# Fitting a minibinder to a Bro-N domain-containing protein

The surface this binder covers is made largely of exposed β-strands and their neighbouring loops, on a Bro-N domain-containing protein from Rhodovastum atsumiense. All structures and binding outcomes here are computed, and none is measured.

Target sequence: MDDVMGSIEVQPTVAVTFRGRGDKPVPVHLFVKAGRRWIVASDICRILGIRTDTVTQLVPEPHRSHATVLSKGSVQSVTTITEQGFALLVAQSPKLAAKTLQEWMTAEALPSVLKAPKPKAPATQGELF

Starting binder, 85 residues: NEYEYEREGMEIIFSGNYVEVRAPTKKPGIEIEFAVLYKDKNGEKLDPEKVLKQLEKYAKEYMPPYADEIIEQFKEYIKEEEENQ

Folding the sequences together gives this model.
Amino acid sequence: MDDVMGSIEVQPTVAVTFRGRGDKPVPVHLFVKAGRRWIVASDICRILGIRTDTVTQLVPEPHRSHATVLSKGSVQSVTTITEQGFALLVAQSPKLAAKTLQEWMTAEALPSVLKAPKPKAPATQGELF
Amino acid sequence: NEYEYEREGMEIIFSGNYVEVRAPTKKPGIEIEFAVLYKDKNGEKLDPEKVLKQLEKYAKEYMPPYADEIIEQFKEYIKEEEENQ
Repeated sequence: MDDVMGSIEVQPTVAVTFRGRGDKPVPVHLFVKAGRRWIVASDICRILGIRTDTVTQLVPEPHRSHATVLSKGSVQSVTTITEQGFALLVAQSPKLAAKTLQEWMTAEALPSVLKAPKPKAPATQGELF
Repeated sequence: NEYEYEREGMEIIFSGNYVEVRAPTKKPGIEIEFAVLYKDKNGEKLDPEKVLKQLEKYAKEYMPPYADEIIEQFKEYIKEEEENQ
């Protein structure tokens, strides 16, 4: 039980605001970790009008995990989901906003977070660069 | 009553055990947020040099335009805390 900041490290995020028709804007927090793009699940739940425990029921590991983030004005341990986990939530939602959210996630939110590292081209094939 | 600094949409808040930082990006509606632990569970300050190193790492990586200002404000906060003891 060492005093190591890395063991309680707070994950930096990008907050991207979703603006549905007639709804208040909702910041959705995203980040990259271990080469994968993650989404804070509660932000999605708020937009879809579902409970957090629905995420646990619908999204299996490894598409669901946890992180410590700054969210809603405080540092919190939160459930996170991958792009695939997000797709599972949207597929089950009867809300009209779910389609808009899906389009926005693909077009705006995911591209705004730091990308996973691209594979480096082999040195013997560097003619493309 | 926690210390708060704000300039041009960038905010630094010393709240609970964390220094919290939020800054806008060039795209409207997109912000970057992070936090660094600066106090332990008992409320005792961690080593300021270690906190500063972590703060600098995040600020330079995620908020380069604000990094020097974030570092300066943390140093001013620590200095002010020491003078007001």

The binder lays its fourth strand alongside a target strand. Backbone hydrogen bonds join binder Gly29, Glu31 and Glu33 to target Thr17, Ala15 and Thr13, respectively, while the binder's third strand and first helix add side-chain contacts. Each design mutates the incumbent, the best binder so far, and is compared with it.

## Ala35→Arg

What does a long, charged side chain do at this position on the binder's fourth strand? The design scores far below the incumbent. Alanine rests its methyl group against target Val10, whereas with arginine no reliable complex is predicted. A small nonpolar contact probably cannot accommodate so much bulk and charge.

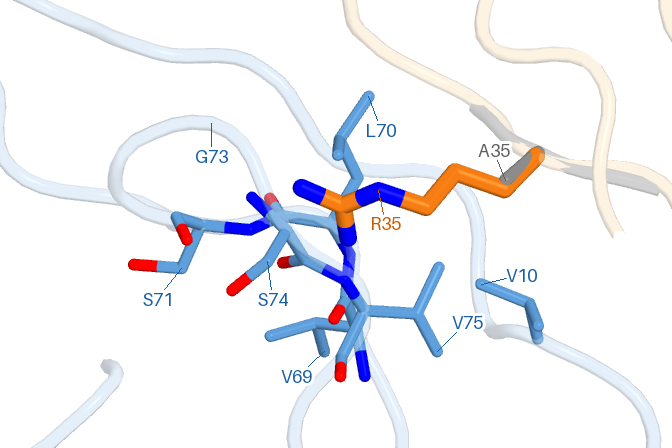
Ala35→Arg laid onto the earlier pose near target Val10, Leu70 and Val75, with the old side chain gray, the new one orange and target residues blue. Only one of the repeated predictions is pictured each time, with dashes for its possible hydrogen bonds; a bond that most other predictions lack is treated as absent in the text.

## Glu33→Pro

How does proline fare in the same strand? It is expected to hurt. Glutamate hydrogen-bonds to target His29. Proline loses that bond, though it keeps a backbone bond to target Thr13 and meets Ala15 and Leu70. Those additions may not repay the loss of His29, and proline's constrained backbone generally suits strands poorly.

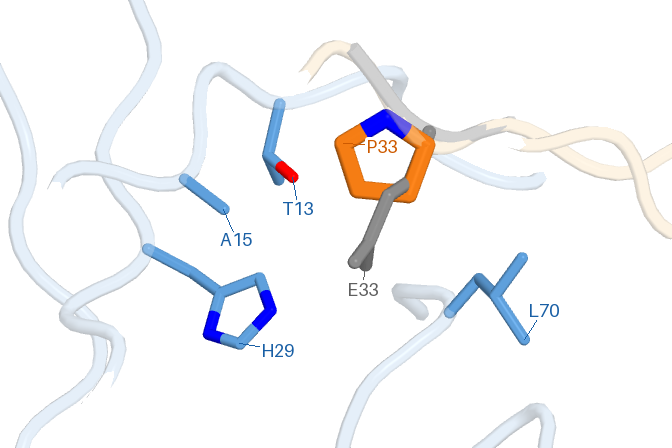
Glu33→Pro, with the old binder laid onto the new pose, beside target Thr13, Ala15, His29 and Leu70.

## Val51→Met

What comes of a longer side chain here in the binder's first helix? This design scores below the incumbent. Valine only grazes target Met5, methionine makes no lasting contact, and the binder shifts. So faint a lost contact hardly explains the result.

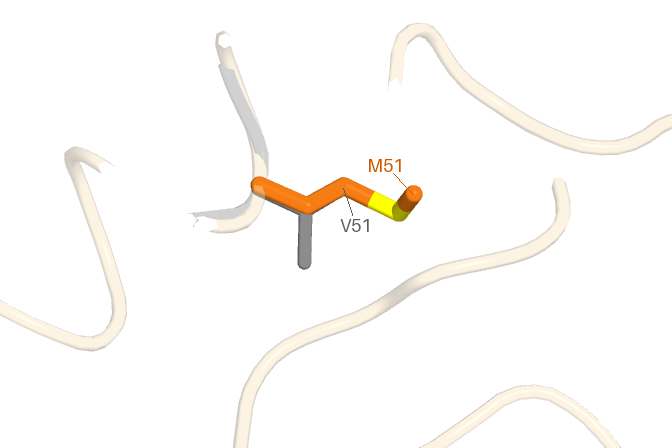
Val51→Met, with the old binder laid onto the new pose and no target residue near enough to draw.

## Ile32→His

Does a polar ring suit the middle of the fourth strand? The mutation is expected to help, and the design becomes the incumbent. Isoleucine merely brushes target Thr13 and Val14, while histidine settles against Val14 and Leu114. The pose shifts, and binder Tyr58 loses its hydrogen bond to the backbone of target Val10. The flat ring may fit these nonpolar neighbours better than a branched chain does.

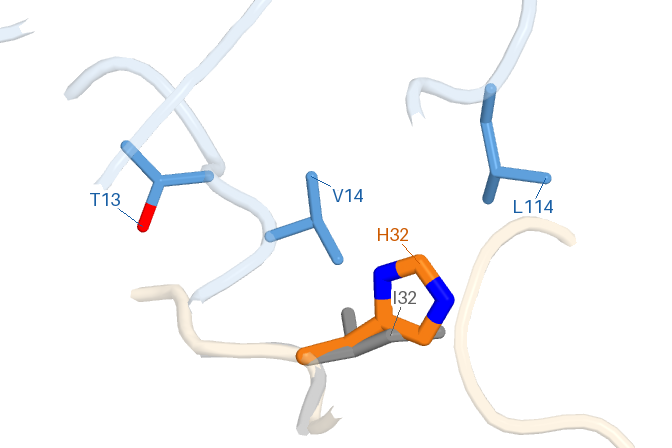
Ile32→His with target Thr13, Val14 and Leu114.

## Phe34→Arg

Can arginine stand in for an aromatic residue on this strand? The swap is expected to hurt badly. Phenylalanine lies against target Pro12, and the mutant has no dependable placement on the target. Aromatic rings pair well with proline, and a flexible, charged chain is probably a poor substitute.

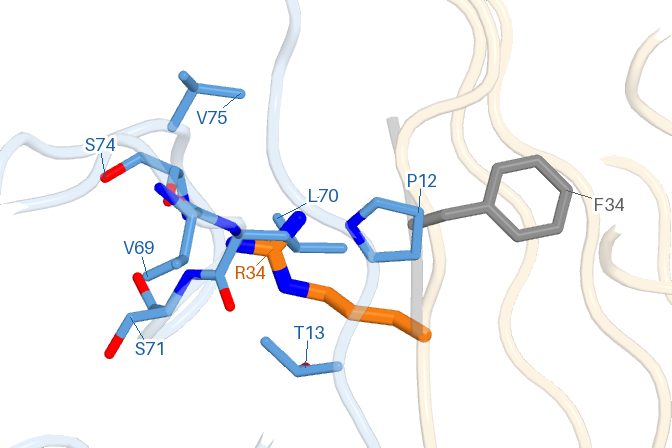
Phe34→Arg laid onto the earlier pose near target Pro12, Thr13 and Leu70.

## Ala35→Ile

What if position 35 grows but stays hydrophobic? The design falls far below the incumbent. Where alanine meets target Val10, isoleucine leaves the binding arrangement unresolved. Since it carries no charge, size is the likelier problem it shares with arginine.

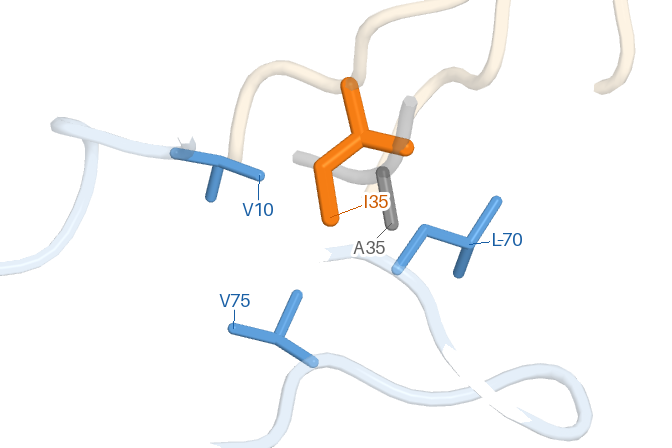
Ala35→Ile with target Val10, Leu70 and Val75.

## Glu33→Asp/Tyr58→His

How do a shorter acid in the strand and a smaller ring in the helix fare together? They score well below the incumbent, by a large margin. Binder Glu33 bonds to target Thr13 and His29, while Tyr58 bonds to Glu9 and touches Pro12. No trustworthy complex emerges once both change. Shortening could put side-chain partners out of reach, but neither mutation can be blamed individually.

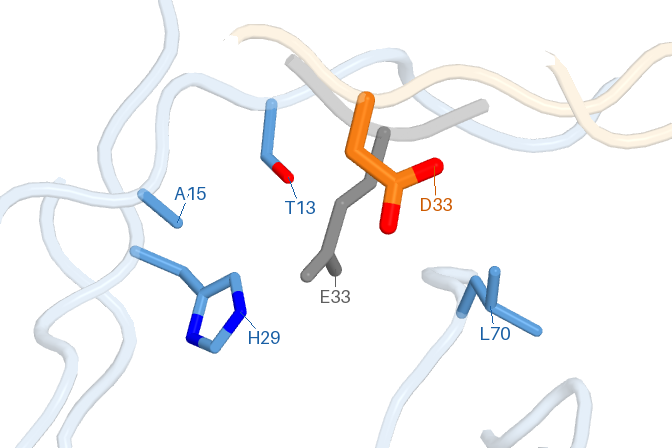
The Glu33→Asp mutation with target Thr13, Ala15, His29 and Leu70.

## Arg22→Ala/Val36→Ser

What follows from trimming one side chain on each of the third and fourth strands? The pair is expected to hurt greatly. Neither original residue holds a steady contact with the target, yet the mutant's pose is uncertain, so contacts offer no explanation. Alanine and serine both favor strands less than the residues they replace, which might weaken the binder's own sheet.

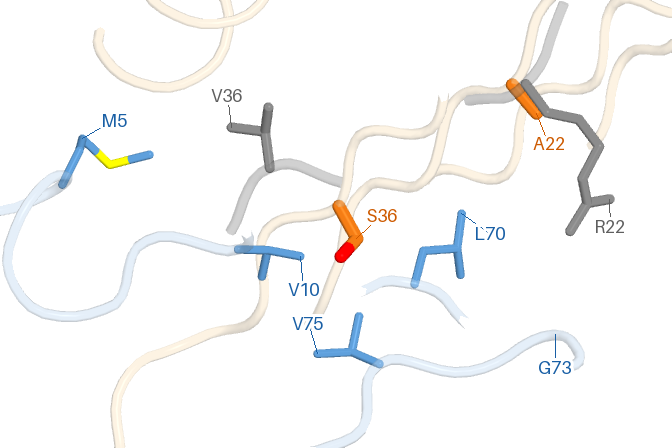
Arg22→Ala/Val36→Ser laid onto the earlier pose near target Met5, Val10, Leu70 and Val75.

## Glu33→Leu

How does leucine compare with glutamate at position 33? It scores above the incumbent and is carried forward alongside His32. The backbone bond to target Thr13 stays, and the hydrogen bond to His29 gives way to close contact with Ala15, His29 and Leu70. Binder Tyr58 also regains its bond to the Val10 backbone. Leucine seems to cover this largely nonpolar patch while still reaching His29, which proline does not.

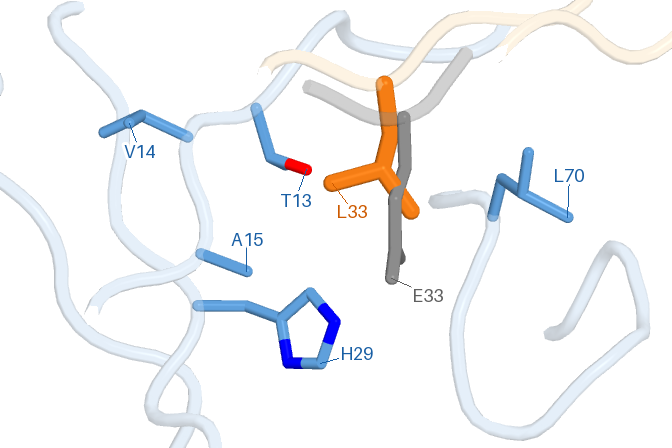
Glu33→Leu with target Thr13, Ala15, His29 and Leu70.

## Lys26→His

What does histidine do in the loop before the fourth strand? The design scores about level with the incumbent, which stays. Lysine has no persistent target contact. Histidine lies against target Lys118 and Lys120 and hydrogen-bonds to the backbones of Lys118 and Pro119. In the shifted pose, binder Pro24 engages Lys120 and binder Glu8 reaches Ala123, but His32 leaves target Val14. That loss may offset the gains, or the target's tail may be too mobile to offer much.

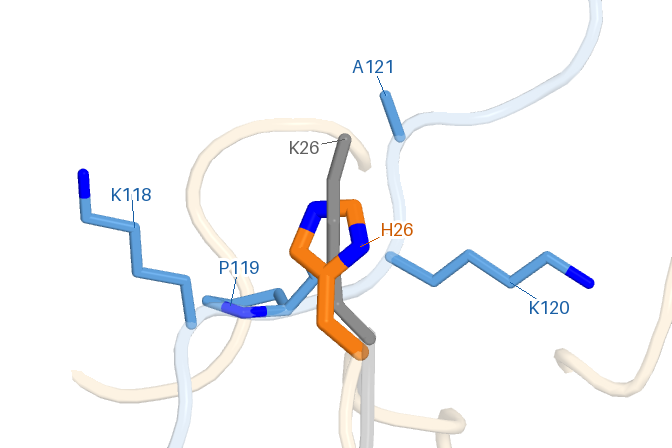
Lys26→His, with the old binder laid onto the new pose, beside target Lys118, Pro119 and Lys120.

## Leu33→Val

Will a smaller hydrophobic residue serve at position 33? Valine is expected to hurt. It keeps the backbone bond to target Thr13 and the contact with Leu70, but gives up Ala15 and His29, and binder His32 loses target Val14. Valine favors strands, yet here it appears too short to span the patch.

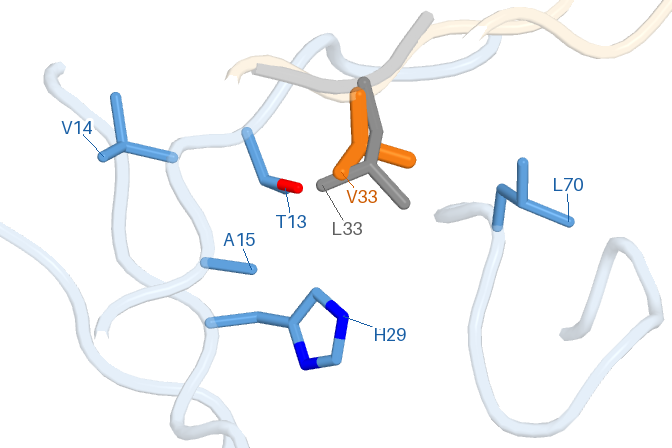
Leu33→Val with target Thr13, Ala15, His29 and Leu70.

## Glu31→Arg

What is the effect of reversing a charge on the fourth strand? The design scores below the incumbent. Both residues make the same backbone bond to target Ala15. The binder moves, and its Arg22 comes against target Leu70. These contacts leave the decline unexplained.

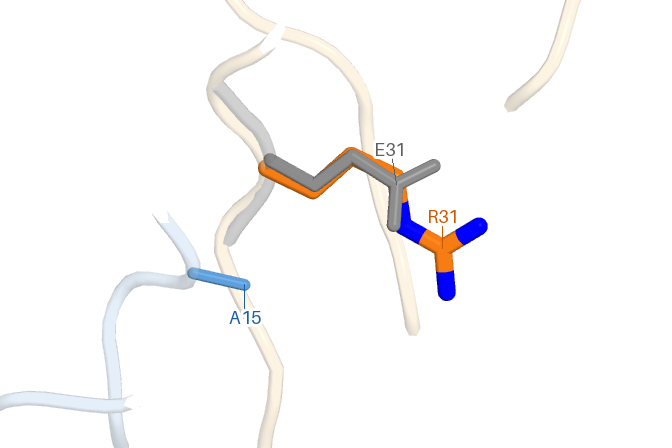
Glu31→Arg with target Ala15.

## Val21→Trp

How does the largest side chain fare on the third strand? It puts the design far below the incumbent. Valine skims target Leu70, but tryptophan finds no stable partner on the target. The pose changes, and binder Leu33 loses target Ala15. The bulky ring may disturb the binder's own packing and so misalign the interface.

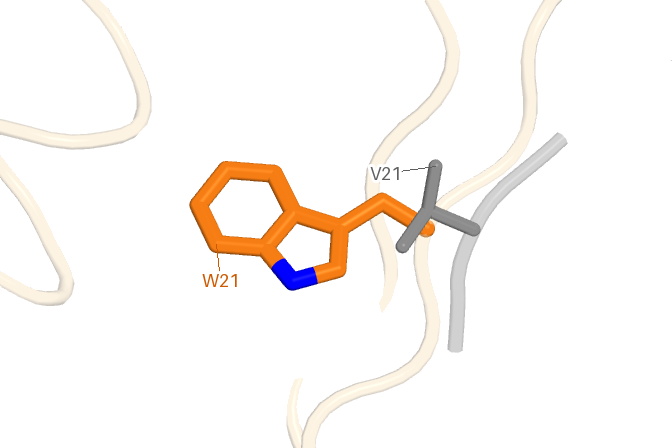
Val21→Trp, with no target residue near enough to draw.

## Glu20→Lys/Tyr58→Leu

What happens when a third-strand charge is reversed and the helix tyrosine becomes leucine? The combination scores above the incumbent and replaces it. Lys20 keeps glutamate's contact with target Leu70 and adds a hydrogen bond to the Gly73 backbone, something lysine's amino group can donate. Leu58 gives up tyrosine's bonds to target Glu9 and the Val10 backbone and only brushes Pro12, and the pose shifts. The tyrosine's bonds are evidently dispensable in this combination, but neither mutation can take the credit alone.

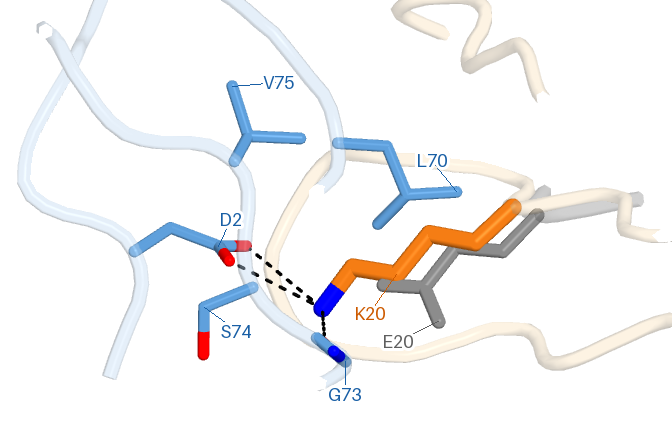
The Glu20→Lys mutation with target Leu70, Gly73 and Val75.

## Ala35→Leu

Does leucine, which branches farther from the backbone than isoleucine, suit position 35? It is expected to hurt severely. Alanine touches target Val10, and with leucine no convincing pose is found. Arginine, isoleucine and leucine differ in charge and shape but all exceed alanine in size, which suggests there is little room here.

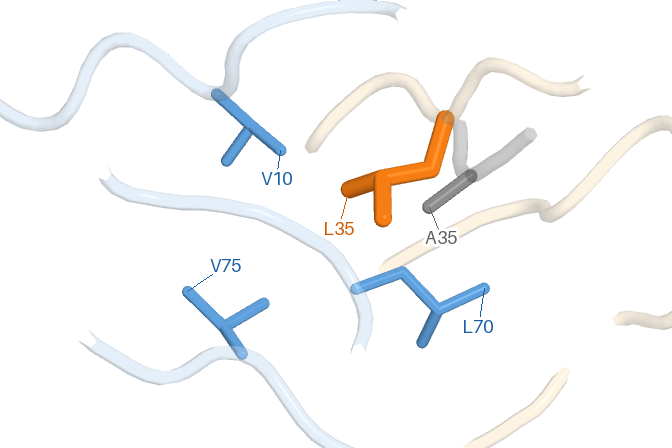
Ala35→Leu with target Val10, Leu70 and Val75.

## Glu61→Ile

What about a hydrophobic residue at this helix position? The expected effect is neutral, and the incumbent remains. Glutamate grazes target Pro117 and Lys118, whereas isoleucine grazes Leu114. Trading one glancing contact for another probably changes little.

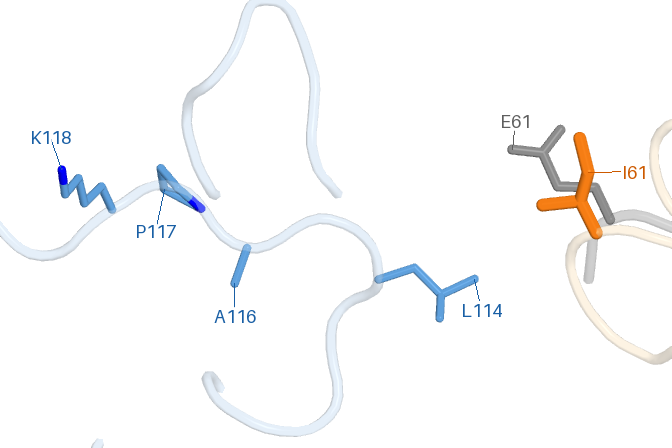
Glu61→Ile with target Leu114, Pro117 and Lys118.

## Leu58→Met

Does a more flexible chain matter at position 58? The design roughly ties the incumbent, so leucine is kept. Methionine turns a light touch on target Pro12 into a fuller contact as the binder shifts. Binder Phe34 and Tyr62 already cover that proline in the incumbent, so more contact may add little.

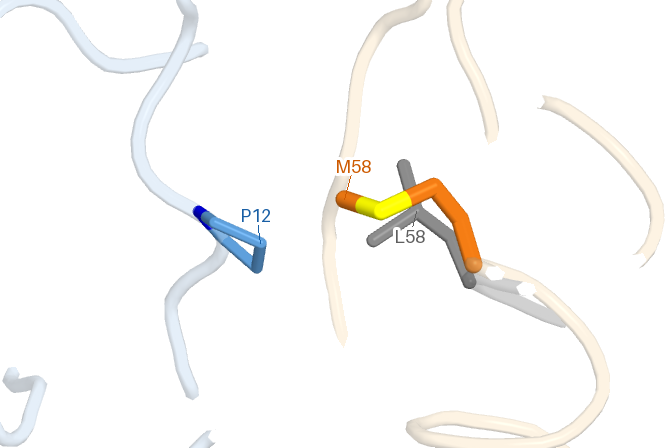
Leu58→Met with target Pro12.

## The resulting binder

The best design carries Glu20→Lys/Ile32→His/Glu33→Leu/Tyr58→Leu. It scores far above the starting binder, and its interface is predicted with confidence.

Final sequence: NEYEYEREGMEIIFSGNYVKVRAPTKKPGIEHLFAVLYKDKNGEKLDPEKVLKQLEKLAKEYMPPYADEIIEQFKEYIKEEEENQ

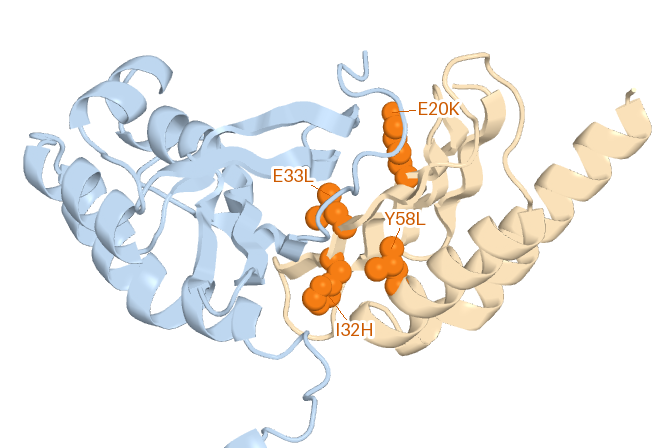
The whole final complex, with the target pale blue, the binder pale orange and side chains that differ from the start as orange spheres.

## What this target wants

The predictions favor a binder that pairs a strand with the target's, with backbone bonds from binder positions 29, 31 and 33 to target Thr17, Ala15 and Thr13. Along that strand, Ile30 meets target Val16, and histidine is preferred to isoleucine at 32, against Val14. Position 33 does best with leucine, a nonpolar chain long enough to reach target Ala15, His29 and Leu70 together. Position 34 favors its aromatic ring against Pro12, and 35 favors little alanine against Val10.

Around the strand, binder Tyr18 covers target Val10 and Val75, and Tyr62 covers Pro12, though neither is varied here. Lys20, reaching target Leu70 and the Gly73 backbone, is favored together with Leu58, where methionine does about as well.

The predictions argue against bulk at 35, arginine at 31 or 34, proline or valine at 33, tryptophan at 21 and methionine at 51. They also disfavor Asp33 paired with His58, and Ala22 paired with Ser36. Reaching toward the target's tail brings no expected gain in these designs, so the better prospect is a close fit along the paired strand.